The target is an ABM domain-containing protein from Bacteroidales.

Target sequence: MKKVFISMACVLIALSGCTNGGSNKESMEVVLNIKRKVKPECVSALKESFLKCKESTLLEPGCIDYGMYQSLTDSTEFFIAETWKNDGELQKHGETAHLKQHLNEIKDMGDPSYKGSFRKIYVCPSVND

Starting minibinder: GFKKVIIQDGDKWSIYIQDGDRLVKVFLWKDENGEIQTKYENYEGASEDAKKEIDKLVDFVKKKMKSPNIYQ

Here is the predicted structure of the unmutated complex.
């Protein structure tokens, strides 16, 4: 196995969730990690599309973090990291015009030899005994 | 209280709940027919309160697995 599941499990066990100050019932923060690889000729367009989407996304009240990072060893590979206040805020983001526009702009940019990866982590709050 | 986490890794889901010294794990995925499969580890010895919480989280995950994926 090339990924370190044990370290992720240790981090998740050690990190107990806490509520975001009680504006809603119990809520979990959501961490989203996405890996994408695009055709070489699409690299500049991907960056431009993401930056436009990010500008609007950072204005969403539920967005804690939103970034895209290029691989040091392969300029066509990108890692996207997002953090959302709760699942409802992530769902609202999924319905925005700026995300829909971004997804439409990049729909044909993917490297066909690469399926990408997607990880979502919900941090559940603990309840005292 | 229970420390807990839900992880979606691609099309595979896992739930972890710490019940005292017991780490309960649940794994969820879709088979070839699109039917949701569930595998439990360390569940049978968990407290009743932990089982209720696990069942709630399993229902949450199943709901997510039946919804359209809004990300690629």
């Amino acid at each position: 196995m090339k990924k370190v599941f044990i370290s992720m499990a240790c981090v998740l066990i050690a990190l107990s969730g806490c509520t975001n100050g009680g504006s809603n019932k119990e809520s979990m923060e959501v961490v989203l990690n996405i890996k994408r690889k695009v055709k070489p000729e699409c690299v500049s367009a991907l960056k431009e599309s993401f930056l436009k989407c990010k500008e609007s996304t950072l204005l969403e009240p539920g967005c804690i973090d939103y970034g895209m990072y290029q691989s040091l060893t392969d300029s066509t590979e990108f890692f996207i990291a997002e953090t959302w206040k709760n699942d409802g805020e992530l769902q609202k983001h999924g319905e925005t015009a700026h995300l829909k526009q971004h997804l439409n702009e990049i729909k044909d940019m993917g490297d066909p030899s690469y399926k990408g990866s997607f990880r979502k982590i919900y941090v559940c709050p603990s309840v005292n005994d | 209280g229970f420390k807990k986490v839900i992880i979606q890794d691609g099309d595979k889901w896992s739930i972890y709940i710490q019940d005292g010294d017991r780490l309960v794990k649940v794994f969820l995925w879709k088979d070839e027919n699109g039917e949701i499969q569930t595998k439990y580890e360390n569940y049978e010895g968990a407290s009743e309160d932990a089982k209720k919480e696990i069942d709630k989280l399993v229902d949450f995950v199943k709901k997510k697995m039946k919804s359209p994926n809004i990300y690629q």

Every structure and binding effect here comes from a prediction model, so treat them as informed estimates rather than measurements.

Trial 1 makes the binder mutation K4P, which is expected to leave affinity about the same. The lysine, in the first strand, lies against target C124, whereas the proline only grazes target N24, M28, Y122 and V123. As the pose shifts, binder I6 loses target M28 and binder F60 picks up target K25, so the changes may cancel out. The starting design remains the running best.

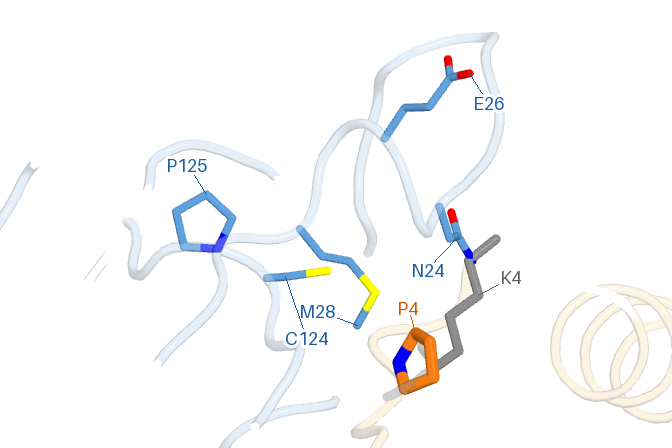
K4P near target N24, M28 and C124, with the old side chain gray, the new one orange and target residues blue. Each close-up shows one of several predicted models, with close polar atoms joined by dashes; the text counts only contacts that most of the models share.

Trial 2 combines F60R and I70L, and the predicted effect is strongly negative. F60, in the binder's helix, rests against target Y122, but the arginine finds no lasting partner. In the loop, L70 makes firmer contact than the isoleucine did, reaching target L90 and G94, and binder K64 now touches target Y122. Losing the aromatic contact is a plausible cause, though the mutations are not tested separately. Both are dropped.

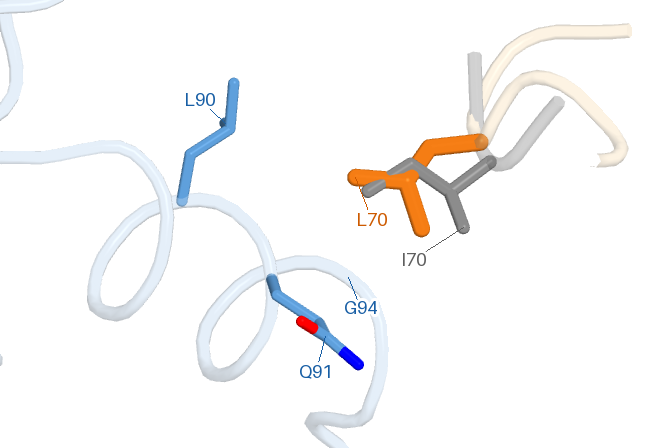
I70L beside target L90, Q91 and G94.

In trial 3, I6R is expected to reduce affinity sharply. The arginine keeps this first-strand position's backbone hydrogen bond and side-chain contact with target Y122. However, it loses target M28, and binder K4 comes away from target C124. A charged group probably suits the space by a methionine and a tyrosine poorly, and the isoleucine stays.

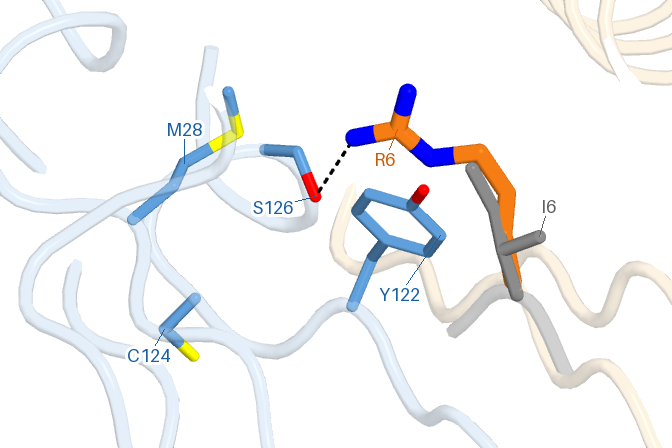
I6R with target M28, Y122 and C124.

Trial 4 shortens the next residue with I7V, for a negative predicted effect. The valine still meets target I121 and adds target I6, while binder L23 gains target M8 and binder K4 loses target C124. These contacts give no clear explanation, although one fewer carbon may fill the hydrophobic site less well. The mutation is not kept.

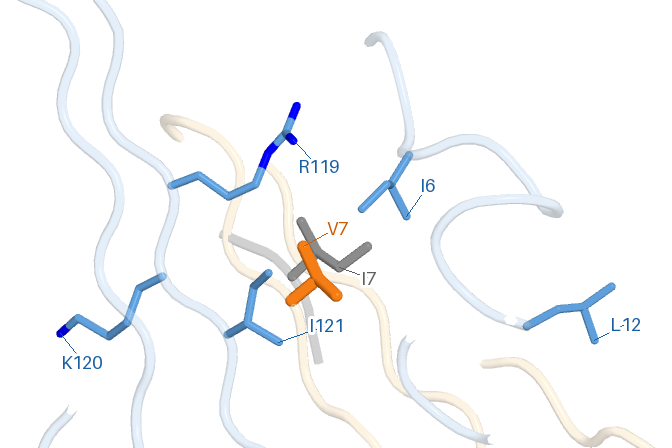
I7V among target I6, R119 and I121.

Q72F, at the binder's C-terminus, is trial 5 and is expected to enhance affinity. The glutamine only skims target F118, while the phenylalanine lightly brushes target I34, R36, E82, H93 and L99. Binder K12 also gains target K3, and binder Y71 loses target L32. The ring may cover some partly hydrophobic surface, but such faint contacts make that a tentative reading. This design becomes the running best.

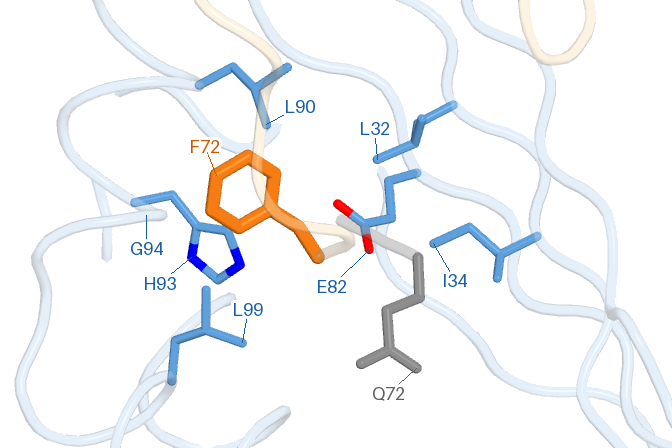
Q72F near target I34, E82, H93 and L99, with the old binder laid onto the new pose.

Trial 6 pairs I6L with Y16R, and predicted affinity falls. The leucine retains the Y122 contact and backbone bond and also reaches target M28. In the second strand, the tyrosine lies against target V11, a contact the arginine does not hold. The pose shifts, separating binder K3, K4 and K12 from target C18, M28 and K3, respectively. Either mutation could be responsible, and neither is carried forward.

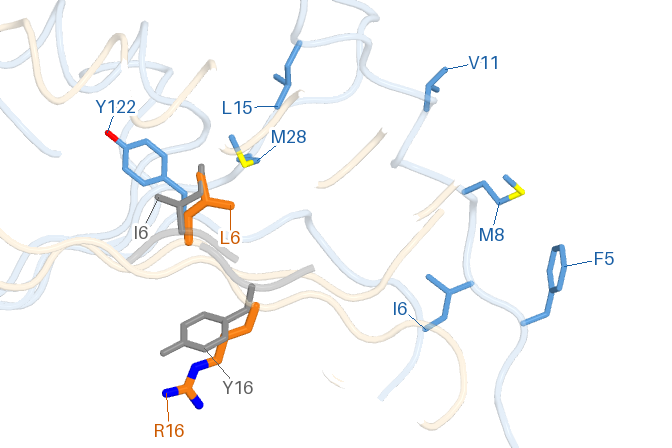
I6L and Y16R with target V11, L15, M28 and Y122.

For trial 7, K64F with F72L, the predicted effect is strongly negative. The model cannot place this binder reliably, so there are no new contacts to interpret. The mutations remove the helix residue's salt bridge to target D87 and the terminal aromatic ring together, leaving their separate costs unknown. The running best keeps K64 and F72.

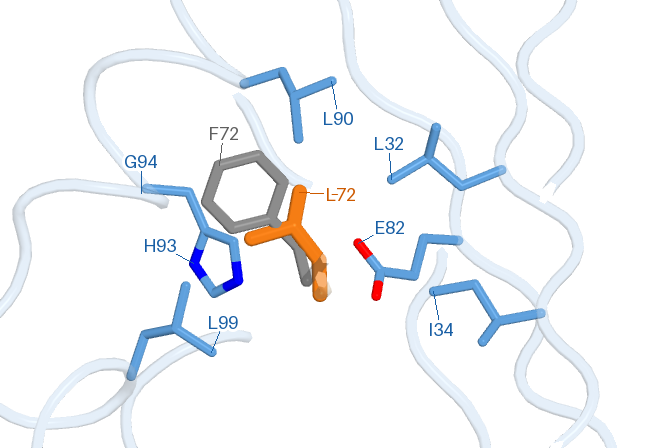
F72L near target I34, H93 and L99.

Trial 8 introduces G10D in the turn after the first strand, with a positive predicted effect. Glycine makes a backbone hydrogen bond to target F118. Aspartate preserves it and adds a side-chain hydrogen bond to the same residue's backbone, although binder V5 loses target V123. The short polar side chain likely secures this end of the strand pairing. G10D joins Q72F in the running best.

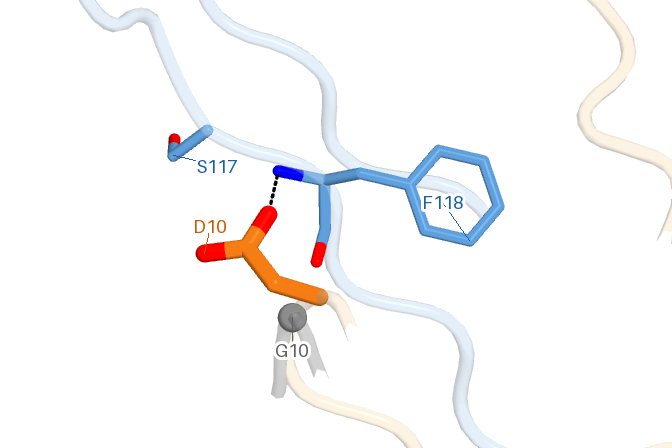
G10D beside target S117 and F118.

Next door, trial 9 tries D9W, which is expected to reduce affinity greatly. The aspartate forms a salt bridge with target R119. Tryptophan lies against that arginine and target I6, and binder K12 and F27 gain contact with target F5. The extra nonpolar contact apparently cannot replace the charge pair, so D9 stays.

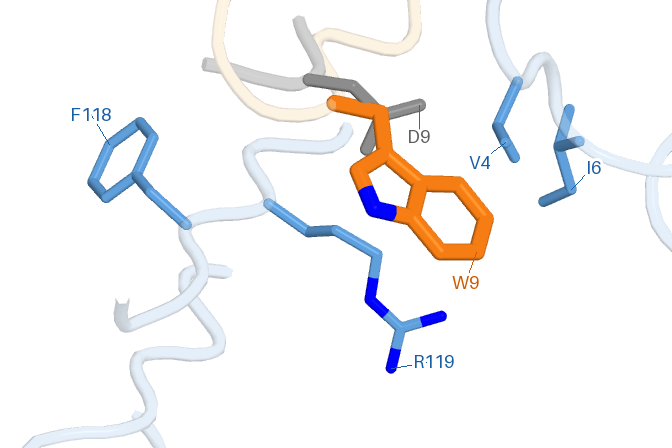
D9W with target I6, F118 and R119.

The predicted effect of trial 10, F2M in the binder's N-terminal loop, is negative. In the running best, F2 makes a backbone hydrogen bond to target G21, but the methionine merely grazes target C18 and T19. Binder K25 also loses target M8, while binder I7 gains target R119. Since the lost bond uses the backbone, the phenylalanine presumably helps indirectly by positioning the loop. It is retained.

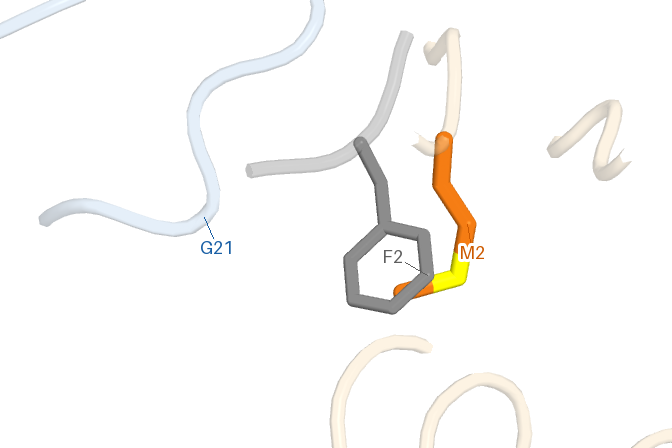
F2M near target G21.

In trial 11, K4R is expected to reduce affinity despite preserving the charge. In the current running best, the lysine hydrogen-bonds to the backbone of target S23 and touches target N24 and M28. Arginine trades all of these for target C124, and binder Q8 loses its side-chain contact with target K120. The broader guanidinium group may fit poorly where the lysine now sits, and the mutation is discarded.

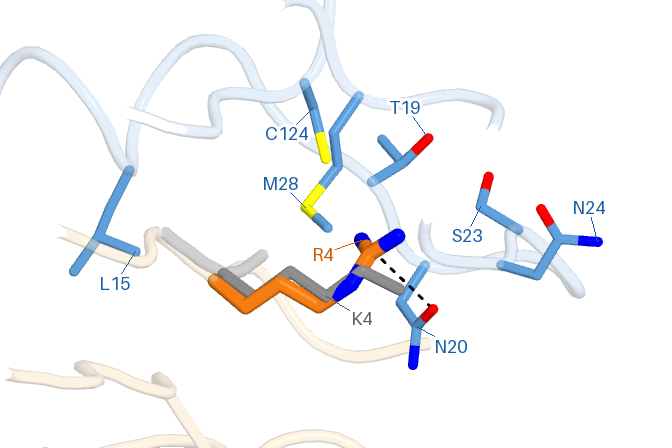
K4R with target S23, N24, M28 and C124.

Trial 12 brings T38I in the fourth strand and K56E in the helix, and together they are expected to enhance affinity. Neither position has a persistent target contact before or after, so the interface does not explain the result. Isoleucine's preference for strands or the change in overall charge might matter, but neither mutation can be credited alone. Both enter the running best.

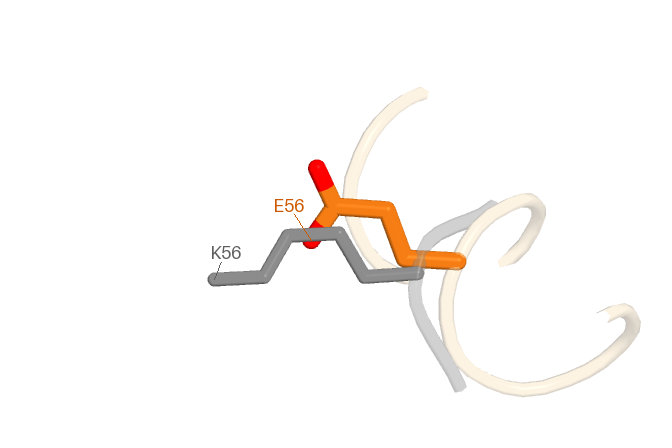
K56E, with no target residue close enough to be drawn.

Y16I and W29Y make up trial 13, whose predicted effect is negative. The isoleucine still touches target V11, and third-strand position 29 has no regular target partner with either ring. The contact that disappears is between binder V5 and target L15. Smaller side chains may alter how the sheet meets the target's helix, but the cause is unresolved, and both mutations are dropped.

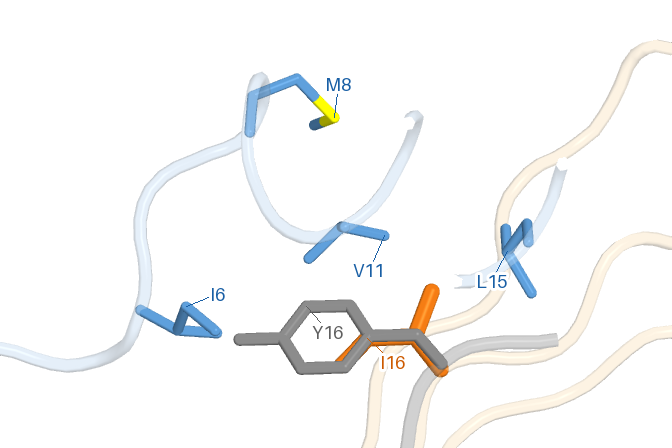
Y16I near target M8, V11 and L15.

Trial 14, F27Y in the third strand, has an essentially neutral predicted effect. Both rings sit against target F5, suggesting that the added hydroxyl is tolerated but contributes little. The running best keeps F27.

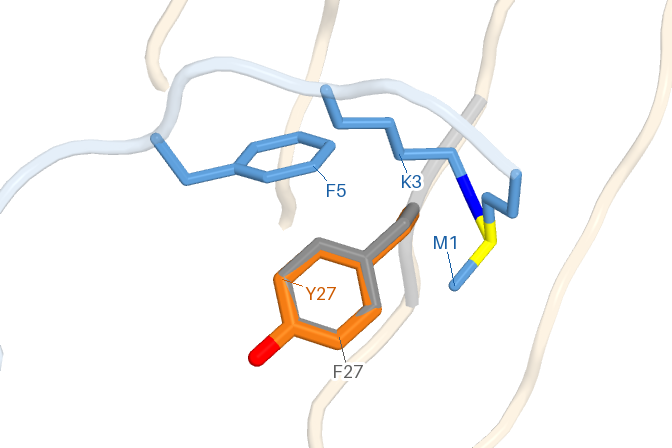
F27Y beside target K3 and F5.

With D9F in trial 15, predicted affinity drops steeply. Phenylalanine touches target R119 but cannot form the salt bridge, and a new contact between binder F60 and target D87 does not compensate. This echoes D9W and supports the inference that the negative charge matters more here than a large ring. The aspartate is kept.

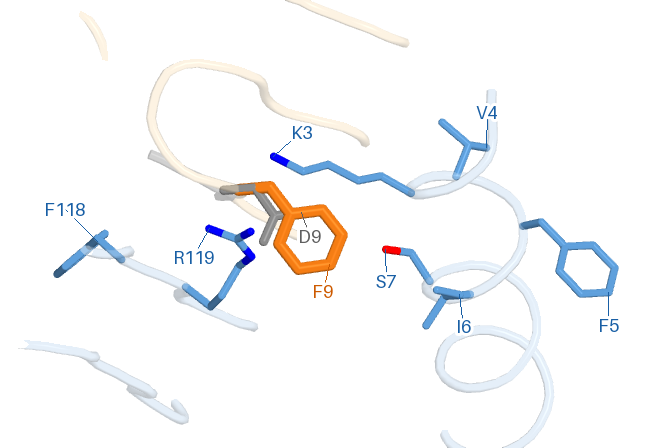
D9F with target F5, I6 and R119.

Trial 16 combines K4P with the reversion F72Q and is expected to reduce affinity. Proline keeps target M28 but loses N24 and the hydrogen bond to S23, while glutamine gives up the ring's light contacts. The pose shifts, detaching binder F2 from target G21 and binder V5 from target A14 and L15, though binder K3 and I7 gain target C124 and R119. Undoing Q72F could explain the decline, but K4P may also cost more here than in trial 1. Neither is adopted.

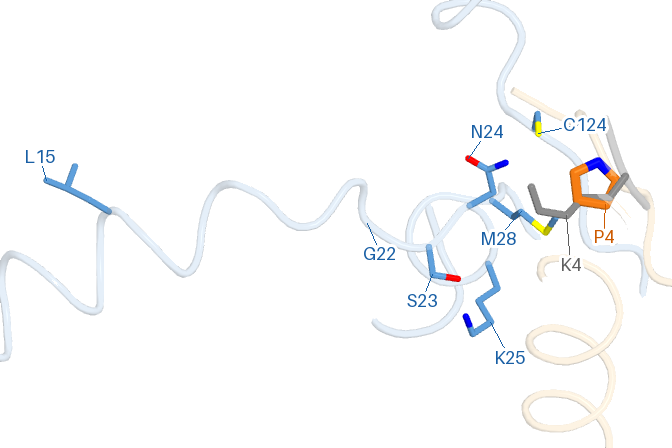
K4P with target S23, N24 and M28.

Trial 17 makes K3M in the N-terminal loop, with a large negative predicted effect. The lysine lies along target C18 and G21, whereas the methionine meets target L15 instead. Binder K4 gains target C124, but the bond from binder F2 to target G21 and the contact between binder K25 and target M8 both vanish. The more hydrophobic side chain may draw the loop out of position, and K3 stays.

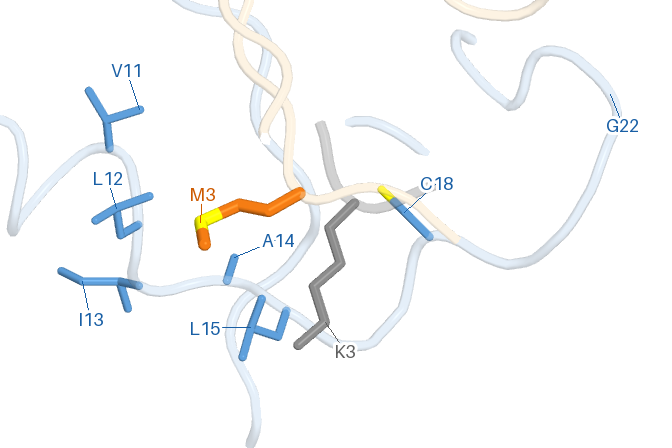
K3M near target A14, L15 and C18.

In trial 18, V5S is expected to reduce affinity substantially. This first-strand valine nestles against A14 and L15 in a target helix, while serine only brushes target M28 and Y122. Again, binder F2 loses target G21 and binder K25 loses target M8. A small polar residue probably cannot hold this hydrophobic patch, and serine also favors strands less than valine does. The mutation is not kept.

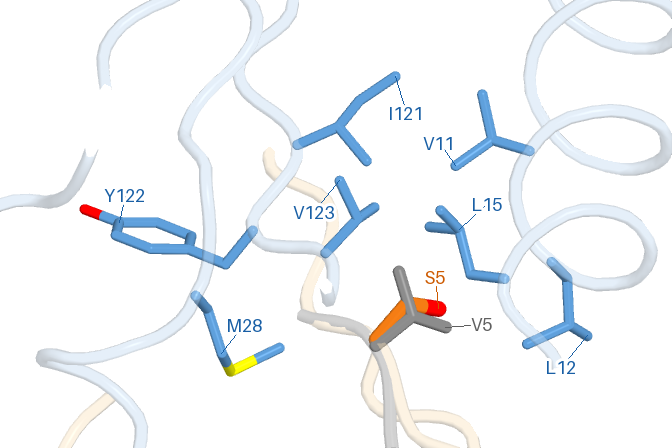
V5S among target L15, M28 and Y122.

The best design overall is the one from trial 12, carrying G10D, T38I, K56E and Q72F. Its predicted binding is far better than that of the start, and its interface is modelled with confidence.

Final sequence: GFKKVIIQDDDKWSIYIQDGDRLVKVFLWKDENGEIQIKYENYEGASEDAKKEIDELVDFVKKKMKSPNIYF

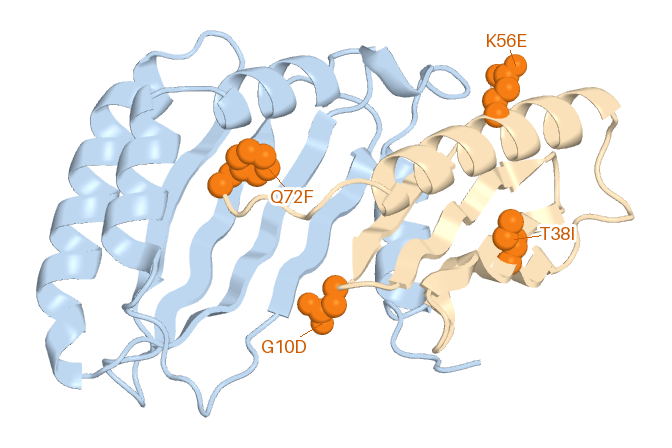
The final complex, with the target pale blue, the binder pale orange and side chains that differ from the start as orange spheres.

For this target, the predictions favor a binder strand that pairs with the target's strand, using backbone hydrogen bonds from binder positions 6, 8 and 10 to target Y122, K120 and F118. Along it, they favor branched hydrophobic residues: V5 against target A14 and L15, I6 against target Y122 and I7 against target I121. An aspartate at 9 pairs with target R119, and another at 10 bonds to the backbone of target F118. At the binder's N-terminus, F2, K3 and K4 are preferred for holding the target loop from C18 to N24.

Around that strand, binder W13 and F60 meet target Y122, Y16 covers target V11, Y71 meets target F118 and K64 pairs with target D87, although none of these is mutated alone. Position 27 accepts phenylalanine or tyrosine against target F5, and phenylalanine is favored over glutamine at 72. I38 and E56 are favored as a pair, without a direct target contact.

The predictions argue most strongly against aromatic residues at 9, arginine at 6, serine at 5 and methionine at 3. Even the conservative I7V and K4R lower predicted affinity, so similar chemistry is no guarantee of a safe substitution along this strand.